The target was a protein from Pseudomonadota containing an ABM domain. Its binding site combined a helical surface, where charged and polar side chains lay among hydrophobic ones, with a neighbouring strand bearing aromatic residues.

Target sequence: MKMELFDARSVTDDKAIYLVNVVQVNEGAQDLAIEILEEAVSYVARTYSAFQWSRLIKSTDGKTVINQAQWSDQKQFESLFQDEEFLSRYRRLEEADTWEYHLYGVAEYITPETALQKVG

The starting design was a 65-residue minibinder: SENESEEDRLRHAVANIMMMIMNKGSPSAELISENEKEILSALKKKGFTKKEIKKAMKKLKKLLQ

This is the structural model for those sequences.
């Protein structure tokens, strides 16, 4: 039996939604924002079966943090905005100026391997 | 789609409104009221009726009290 280890197309599930939330934070507030986001996302991870993963990212210039996440079901994701427990945790981010949410699908998946095949 | 349940459309509208207003500041009932015209315009372009949008705004304002 030959095990299929990786398929570039299978990484992008057509039903999956990808979320990028870019949060502009006040100077010095990155670590606090990460702590608050981690608590909120941990609640989500325990509560919603469609939640798959999240990555919390700090900009090197100190100005932003990012929550990057994948969900397998848009209905469950949208339910967050009516979940009072989630909203109360998320609103603790008082050091944030703006919040930018977008939902994404992967357009291309490029690796050294796929790029080399196009040259050769 | 046209065949979505009323509950599905309400959930979708609420999520869209919330994502819009978070770019303007901390979510609140006042922020929704201040931006009602923009919310109506944007969601109408996405295919929601005025009635659906008003219902979603009312629900979200209650949640954000």

Every structure and binding effect described here was predicted by computation, not measured.

At the start, the binder's first helix made most of the interface. Its Asp8, Arg11 and His12 met the target's charged Lys75 and Glu78, while its Val14, Ala15, Met18, Met19 and Met22 lay across target Glu78, Phe81, Gln82, Tyr90, Trp99 and Tyr101. The third helix reached target Gln82, Glu84 and Arg91. This design served as the first lead, and each variant was built on the current lead and compared with it.

## Variant 1: L64R

With L64R, predicted affinity fell sharply. Leu64, near the end of the binder's third helix, had made a backbone hydrogen bond to target Arg91, but the variant could not be placed reliably on the target. A new positive charge beside Arg91 may have been repelled, or the leucine may have helped hold the binder's helices together.

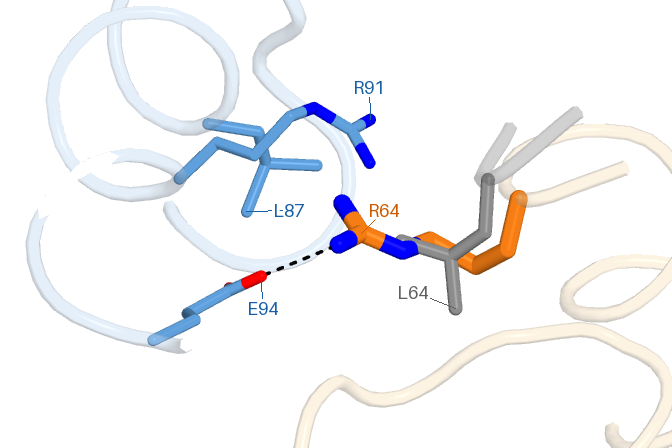
L64R beside target Leu87, Arg91 and Glu94, with the old side chain in gray, the new one in orange and target residues in blue. These views use one predicted model apiece and draw its polar contacts as dashes; the discussion ignores those that don't recur across predictions.

## Variant 2: K50E+K54E

K50E+K54E left predicted affinity essentially unchanged. Neither third-helix position kept in contact with the target, as lysine or as glutamate, which probably explains why reversing the charges was tolerated. Binder Val14 picked up a contact with target Phe81, but the starting design remained the current lead.

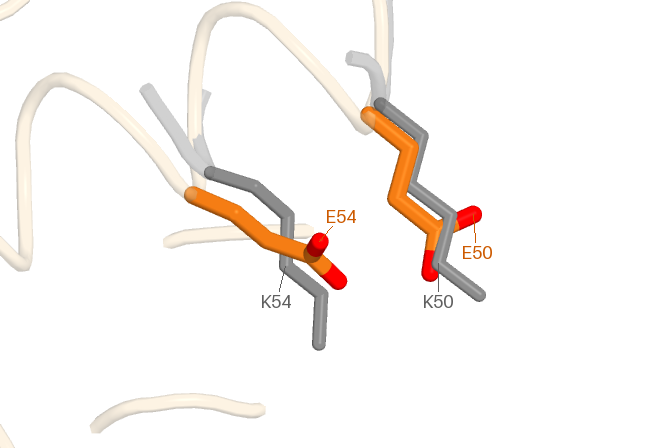
K50E+K54E, with no target residue near enough to be drawn.

## Variant 3: A15V

A15V gave a poorer predicted binder. Valine sat against target Glu78 and Phe81 just as alanine had, but binder His12 and Met19 lost their packing on Glu78 and Phe81, respectively. New contacts elsewhere, including binder Leu63 with target Leu87, did not compensate. The branched side chain may have wedged its first-helix neighbours away from the surface.

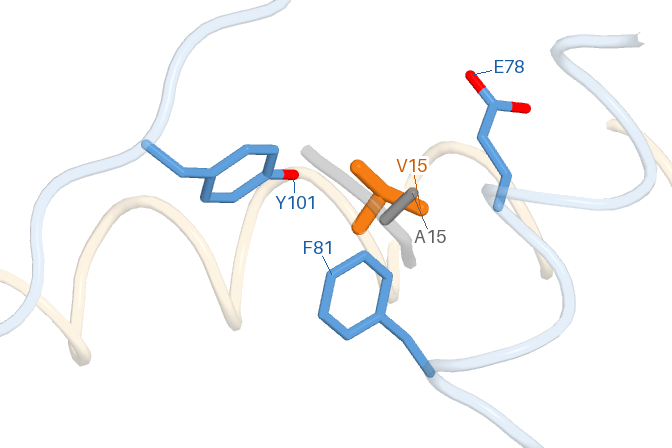
A15V with target Glu78, Phe81 and Tyr101.

## Variant 4: V14I+S26M

Predicted affinity rose with V14I+S26M, which became the current lead. Ile14 kept valine's contact with target Gln82. In the loop after the first helix, Ser26 had lacked a stable partner, whereas the longer, nonpolar methionine reached target Arg91, Leu93 and Trp99. Binder Met22 gave up its packing on Trp99, and binder Lys59 its packing on Gln82. The added loop contacts were a plausible source of the gain, although neither substitution was tested alone.

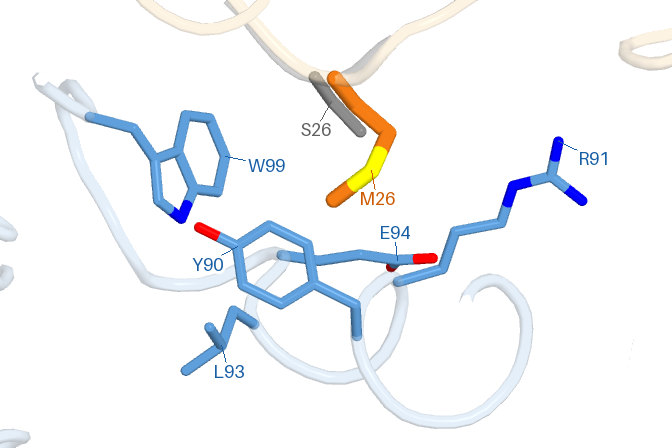
S26M among target Tyr90, Arg91, Leu93, Glu94 and Trp99.

## Variant 5: R11W

R11W produced a far poorer predicted binder. In the first helix, Arg11 had rested against target Lys75 and Glu78 and formed a salt bridge with the glutamate. With tryptophan, no dependable binding arrangement emerged. A bulky neutral ring cannot replace that ion pair, which apparently outweighed any repulsion between the arginine and Lys75.

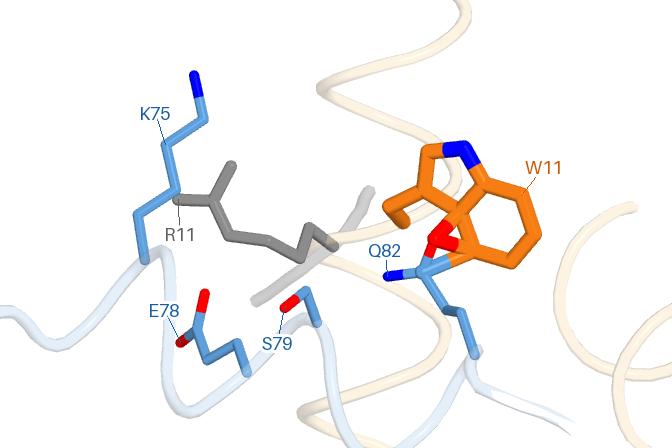
R11W near target Lys75, Glu78, Ser79 and Gln82.

## Variant 6: M18D+G25W

M18D+G25W caused a large fall in predicted affinity. Binder Met18 had lain against target Phe81, and Gly25 in the loop had only grazed target Trp99. The variant's position on the target was uncertain. Burying a carboxylate against a hydrophobic ring is costly, and replacing glycine can strain a loop, so either substitution could have been responsible.

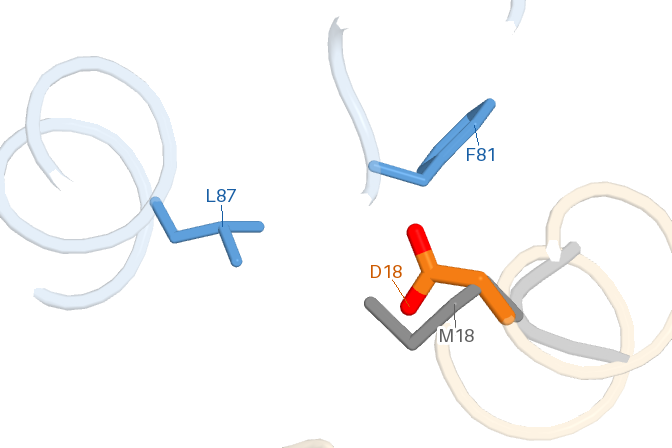
M18D with target Phe81 and Leu87, the variant superimposed on the earlier design's pose.

## Variant 7: R11H+N23H

The R11H+N23H variant was a much poorer predicted binder, and no well-defined complex was obtained. Histidine is shorter than arginine and mostly neutral, so at position 11 it was unlikely to preserve the salt bridge to target Glu78. Binder Asn23 had only brushed the target from Thr98 to Tyr101, and its share in the loss could not be separated.

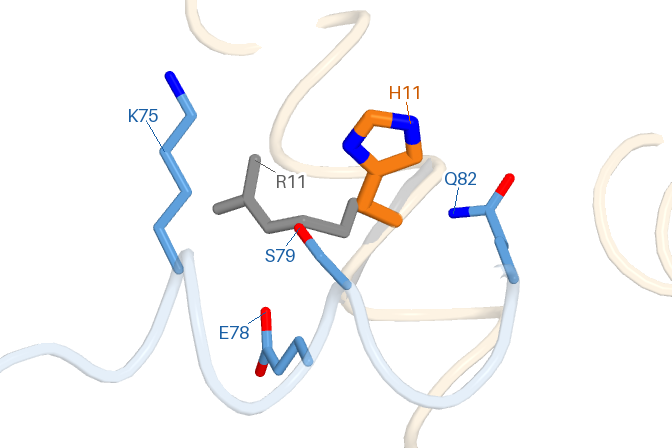
R11H overlaid on the earlier design's pose, with target Lys75, Glu78, Ser79 and Gln82.

## Variant 8: D8T

Predicted affinity fell steeply with D8T. Asp8, early in the binder's first helix, made only slight contact with target Lys75 in the current lead, yet the variant had no reliable placement. So light a contact did not explain so large an effect. The pair had formed a salt bridge in the starting design, however, and their charge attraction may still have mattered.

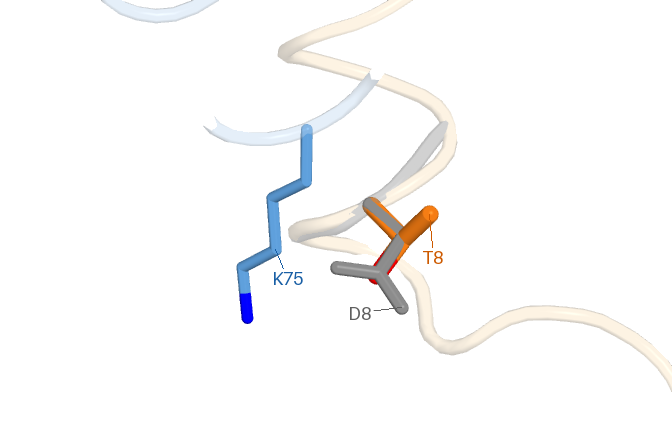
D8T and target Lys75, with the variant laid onto the earlier design's pose.

## Variant 9: M18V

M18V lowered predicted affinity. Valine still touched target Phe81, and binder Met26 gained a contact with target Tyr90, so the contacts offered no clear cause. A short, branched side chain may have covered the ring less well than flexible methionine, and valine is also less favorable in a helix.

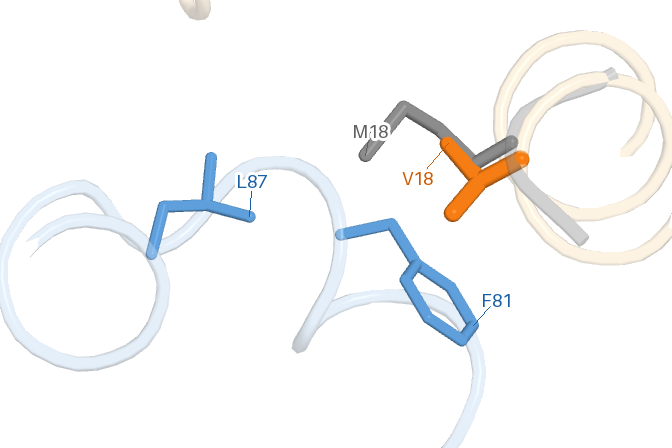
M18V beside target Phe81 and Leu87.

## Variant 10: D8E+G25L

D8E+G25L yielded a far poorer predicted binder. Binder Asp8 and Gly25 had made only glancing contact with target Lys75 and Trp99, respectively, and the variant found no convincing position. Since glutamate kept the negative charge, its extra length or the loss of the flexible loop glycine seemed a likelier cause.

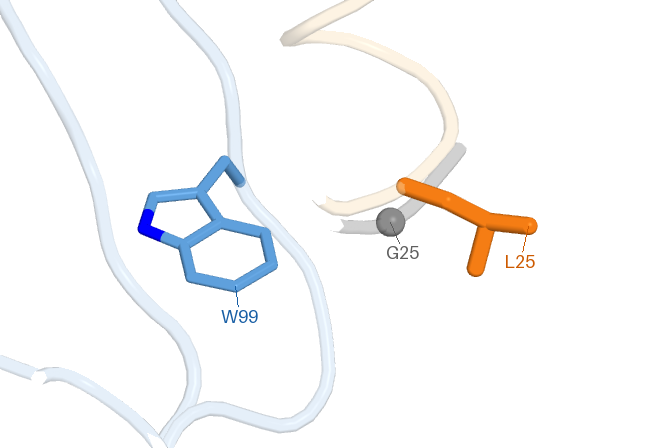
G25L next to target Trp99.

## Variant 11: A15L

With A15L, predicted affinity dropped a long way. Leucine kept the contacts with target Glu78 and Phe81, but binder Met19 came away from target Phe81 and Leu103. Added packing by binder Ile14 on Phe81, and by binder Met22 and Pro27 on target Trp99, did not offset this. Both valine and leucine had now cost Met19 its contact with Phe81, suggesting that position 15 had room only for a small residue.

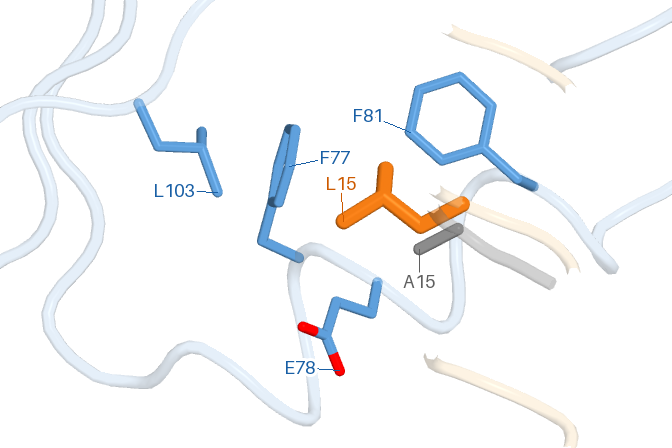
A15L among target Phe77, Glu78, Phe81 and Leu103.

## Variant 12: M22F

M22F made a better predicted binder and was carried forward as the current lead. Near the end of the first helix, methionine had touched target Tyr90 and Tyr101. Phenylalanine retained these partners, added target Phe81 and Trp99, and formed a backbone-to-backbone hydrogen bond with Trp99. Binder Met26 also reached Tyr90. A rigid ring probably filled this aromatic cluster more completely than a slender, flexible chain.

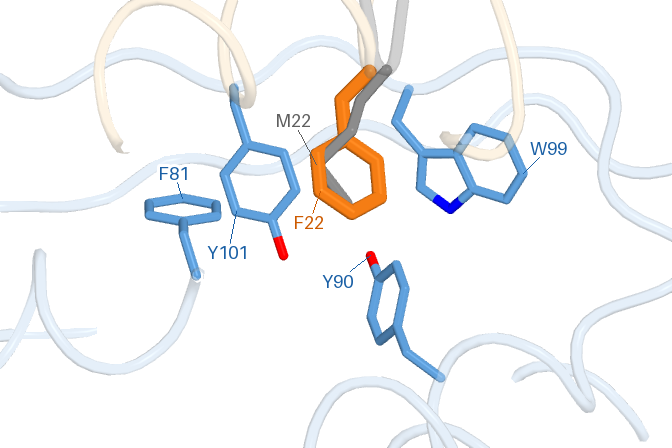
M22F with target Phe81, Tyr90, Trp99 and Tyr101.

## Variant 13: N23F+L64E

Predicted affinity fell heavily with N23F+L64E. In the current lead, binder Asn23 shared a main-chain hydrogen bond with target Trp99, while binder Leu64 skimmed target Leu87 and Arg91. The variant could not be positioned with confidence. A large ring might have disturbed the approach to the strand, or glutamate might have removed useful hydrophobic character at position 64, but the two effects were not separable.

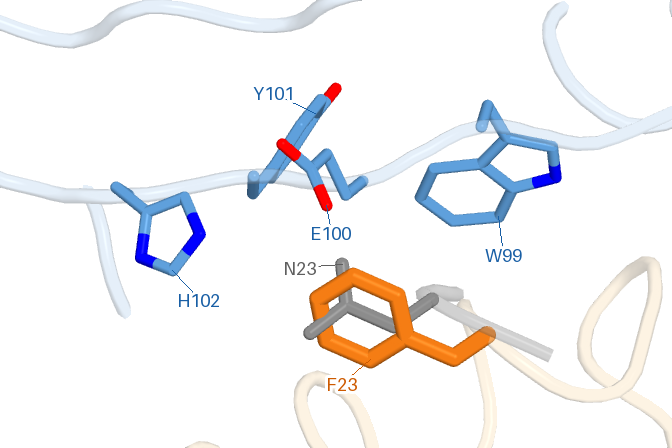
N23F alongside target Trp99, Glu100, Tyr101 and His102.

## Variant 14: R11W+I14V+K54L

R11W+I14V+K54L was a much poorer predicted binder. Trp11 lay against target Ser79, in place of arginine's contact with target Lys75 and salt bridge to Glu78. Binder Val14 still met target Gln82, position 54 stayed off the interface, and binder Phe22 lost contact with target Tyr101. Because R11W had been very damaging alone, it was the most likely cause.

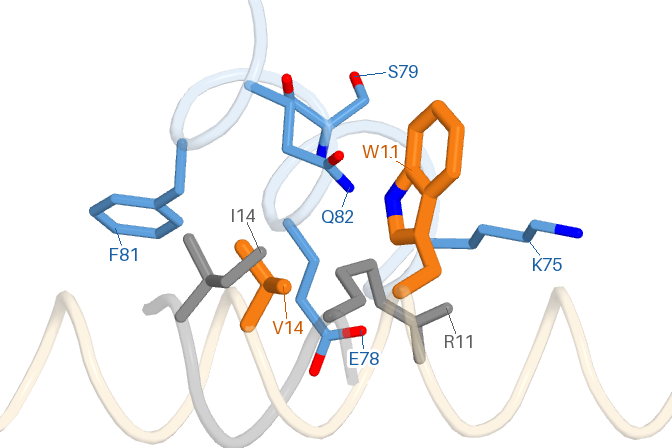
R11W+I14V with target Lys75, Glu78, Ser79, Phe81 and Gln82.

## Variant 15: E4D+M20F+N23Q

E4D+M20F+N23Q raised predicted affinity and became the current lead. Binder positions 4, in the opening loop, and 20, in the first helix, had no lasting target contact before or after. Gln23 kept asparagine's main-chain hydrogen bond with target Trp99. The contacts therefore did not explain the gain. Better internal packing or helix stability was possible, but no single substitution could be credited.

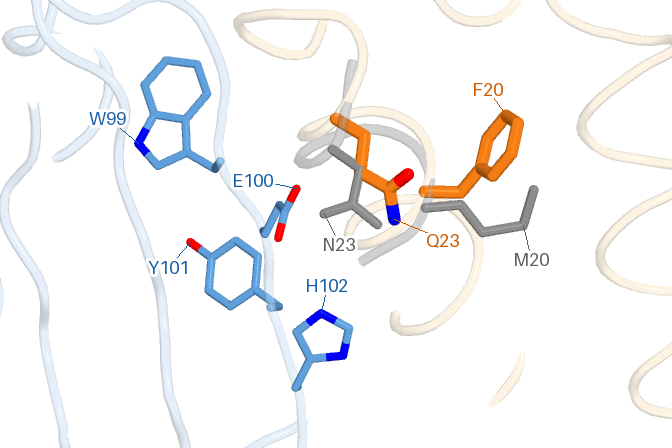
M20F+N23Q with target Trp99, Glu100, Tyr101 and His102.

## Variant 16: R11E+A15L+F22I

A large fall in predicted affinity followed R11E+A15L+F22I, and the bound arrangement was left uncertain. Glutamate at binder position 11 would be expected to repel target Glu78, arginine's former partner. Leu15 had already been unfavorable alone, and Ile22 removed the ring that had nestled among the target's aromatic residues. Any of the three could have contributed.

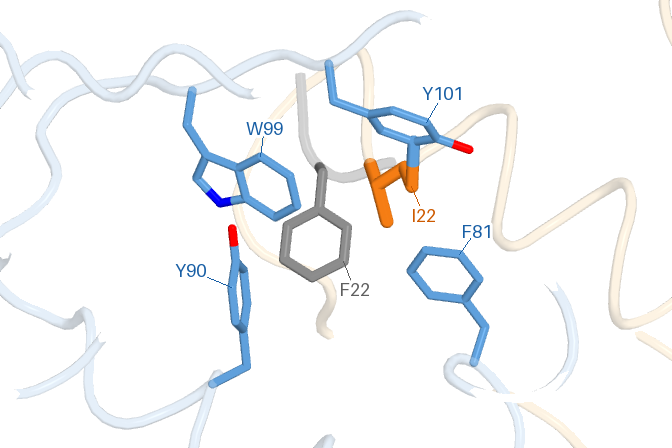
F22I among target Phe81, Tyr90, Trp99 and Tyr101.

## Variant 17: D8T+M19H

D8T+M19H gave a far poorer predicted binder. Thr8 lost the salt bridge that Asp8 made with target Lys75 in the current lead. His19 still touched target Tyr101 and hydrogen-bonded to its backbone, but lacked methionine's contact with target Phe81. The binder shifted, its His12 no longer packing against target Glu78 and its Phe22 losing the backbone bond to target Trp99. The new polar contact apparently could not repay these losses.

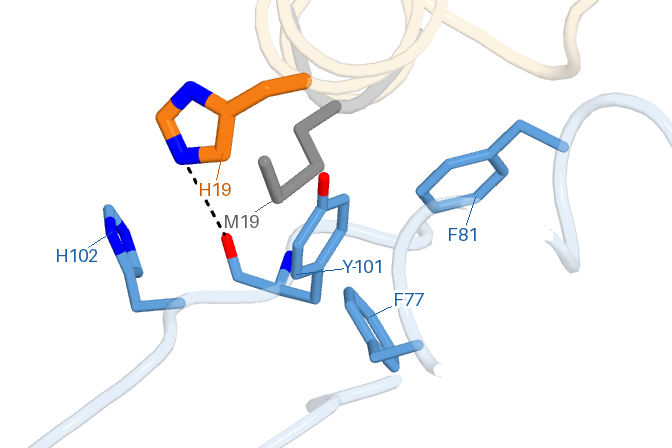
M19H near target Phe77, Phe81, Tyr101 and His102.

## Variant 18: I14F+M19K+F22M

With I14F+M19K+F22M, predicted affinity fell sharply. Phe14 stayed against target Gln82. Lys19 kept its contact with target Tyr101 and hydrogen-bonded to target His102, but neither it nor Met22 reached target Phe81. New backbone hydrogen bonds ran from binder Ala15 to Tyr101, and from binder Pro27 and Leu64 to target Arg91. Uncovering Phe81 and bringing a charge near the aromatic patch probably cost more than these bonds returned.

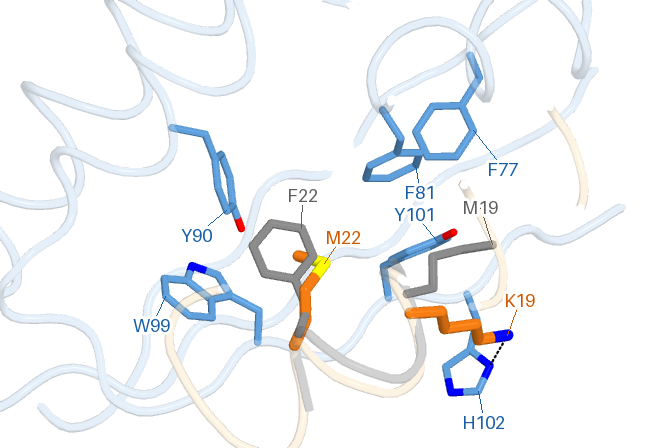
M19K+F22M with target Phe77, Phe81, Tyr90, Trp99, Tyr101 and His102.

## The resulting design

The best design overall was variant 15, which carried E4D+V14I+M20F+M22F+N23Q+S26M relative to the start. It was a far better predicted binder than the starting design, and its interface was modelled with confidence.

Final sequence: SENDSEEDRLRHAIANIMMFIFQKGMPSAELISENEKEILSALKKKGFTKKEIKKAMKKLKKLLQ

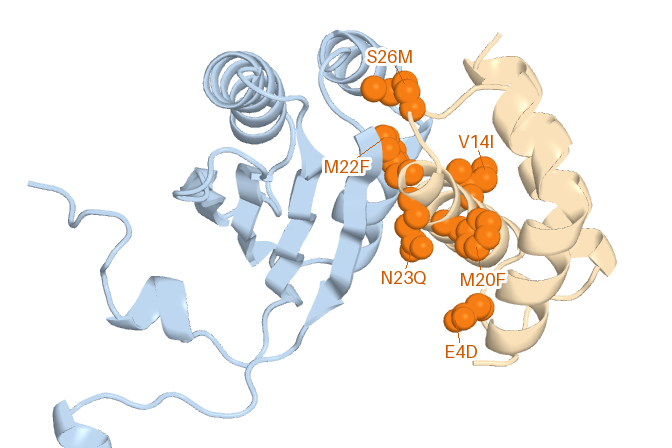
The whole final complex, with the target in pale blue, the binder in pale orange and the side chains that differ from the start as orange spheres.

The predictions favored a binder whose first helix presented a hydrophobic face to target Phe81, Tyr90, Trp99 and Tyr101. That face combined a small alanine at position 15, flexible methionines at 18 and 19, and an aromatic ring at 22. Beside it, the backbone of binder residues 22 and 23 bonded to that of target Trp99. Binder Ile14 and Met26, favored as a pair, added nonpolar contact with target Gln82 and with target Arg91 and Trp99, respectively.

At the charged end of the site, the predictions favored complementary partners: binder Asp8 for target Lys75, and binder Arg11 and His12 for target Glu78. On the third helix, Lys59 and Leu63 supported the interface around target Gln82, and leucine was preferred to arginine at 64, while positions 50 and 54 tolerated charge reversal. The changes to avoid, by these predictions, were enlarging Ala15, replacing Asp8 or Arg11, shortening Met18, and trading hydrophobic cover of target Phe81 for polar or charged groups. Bulky replacements for binder Gly25 also appeared risky, although they were only tried alongside other substitutions.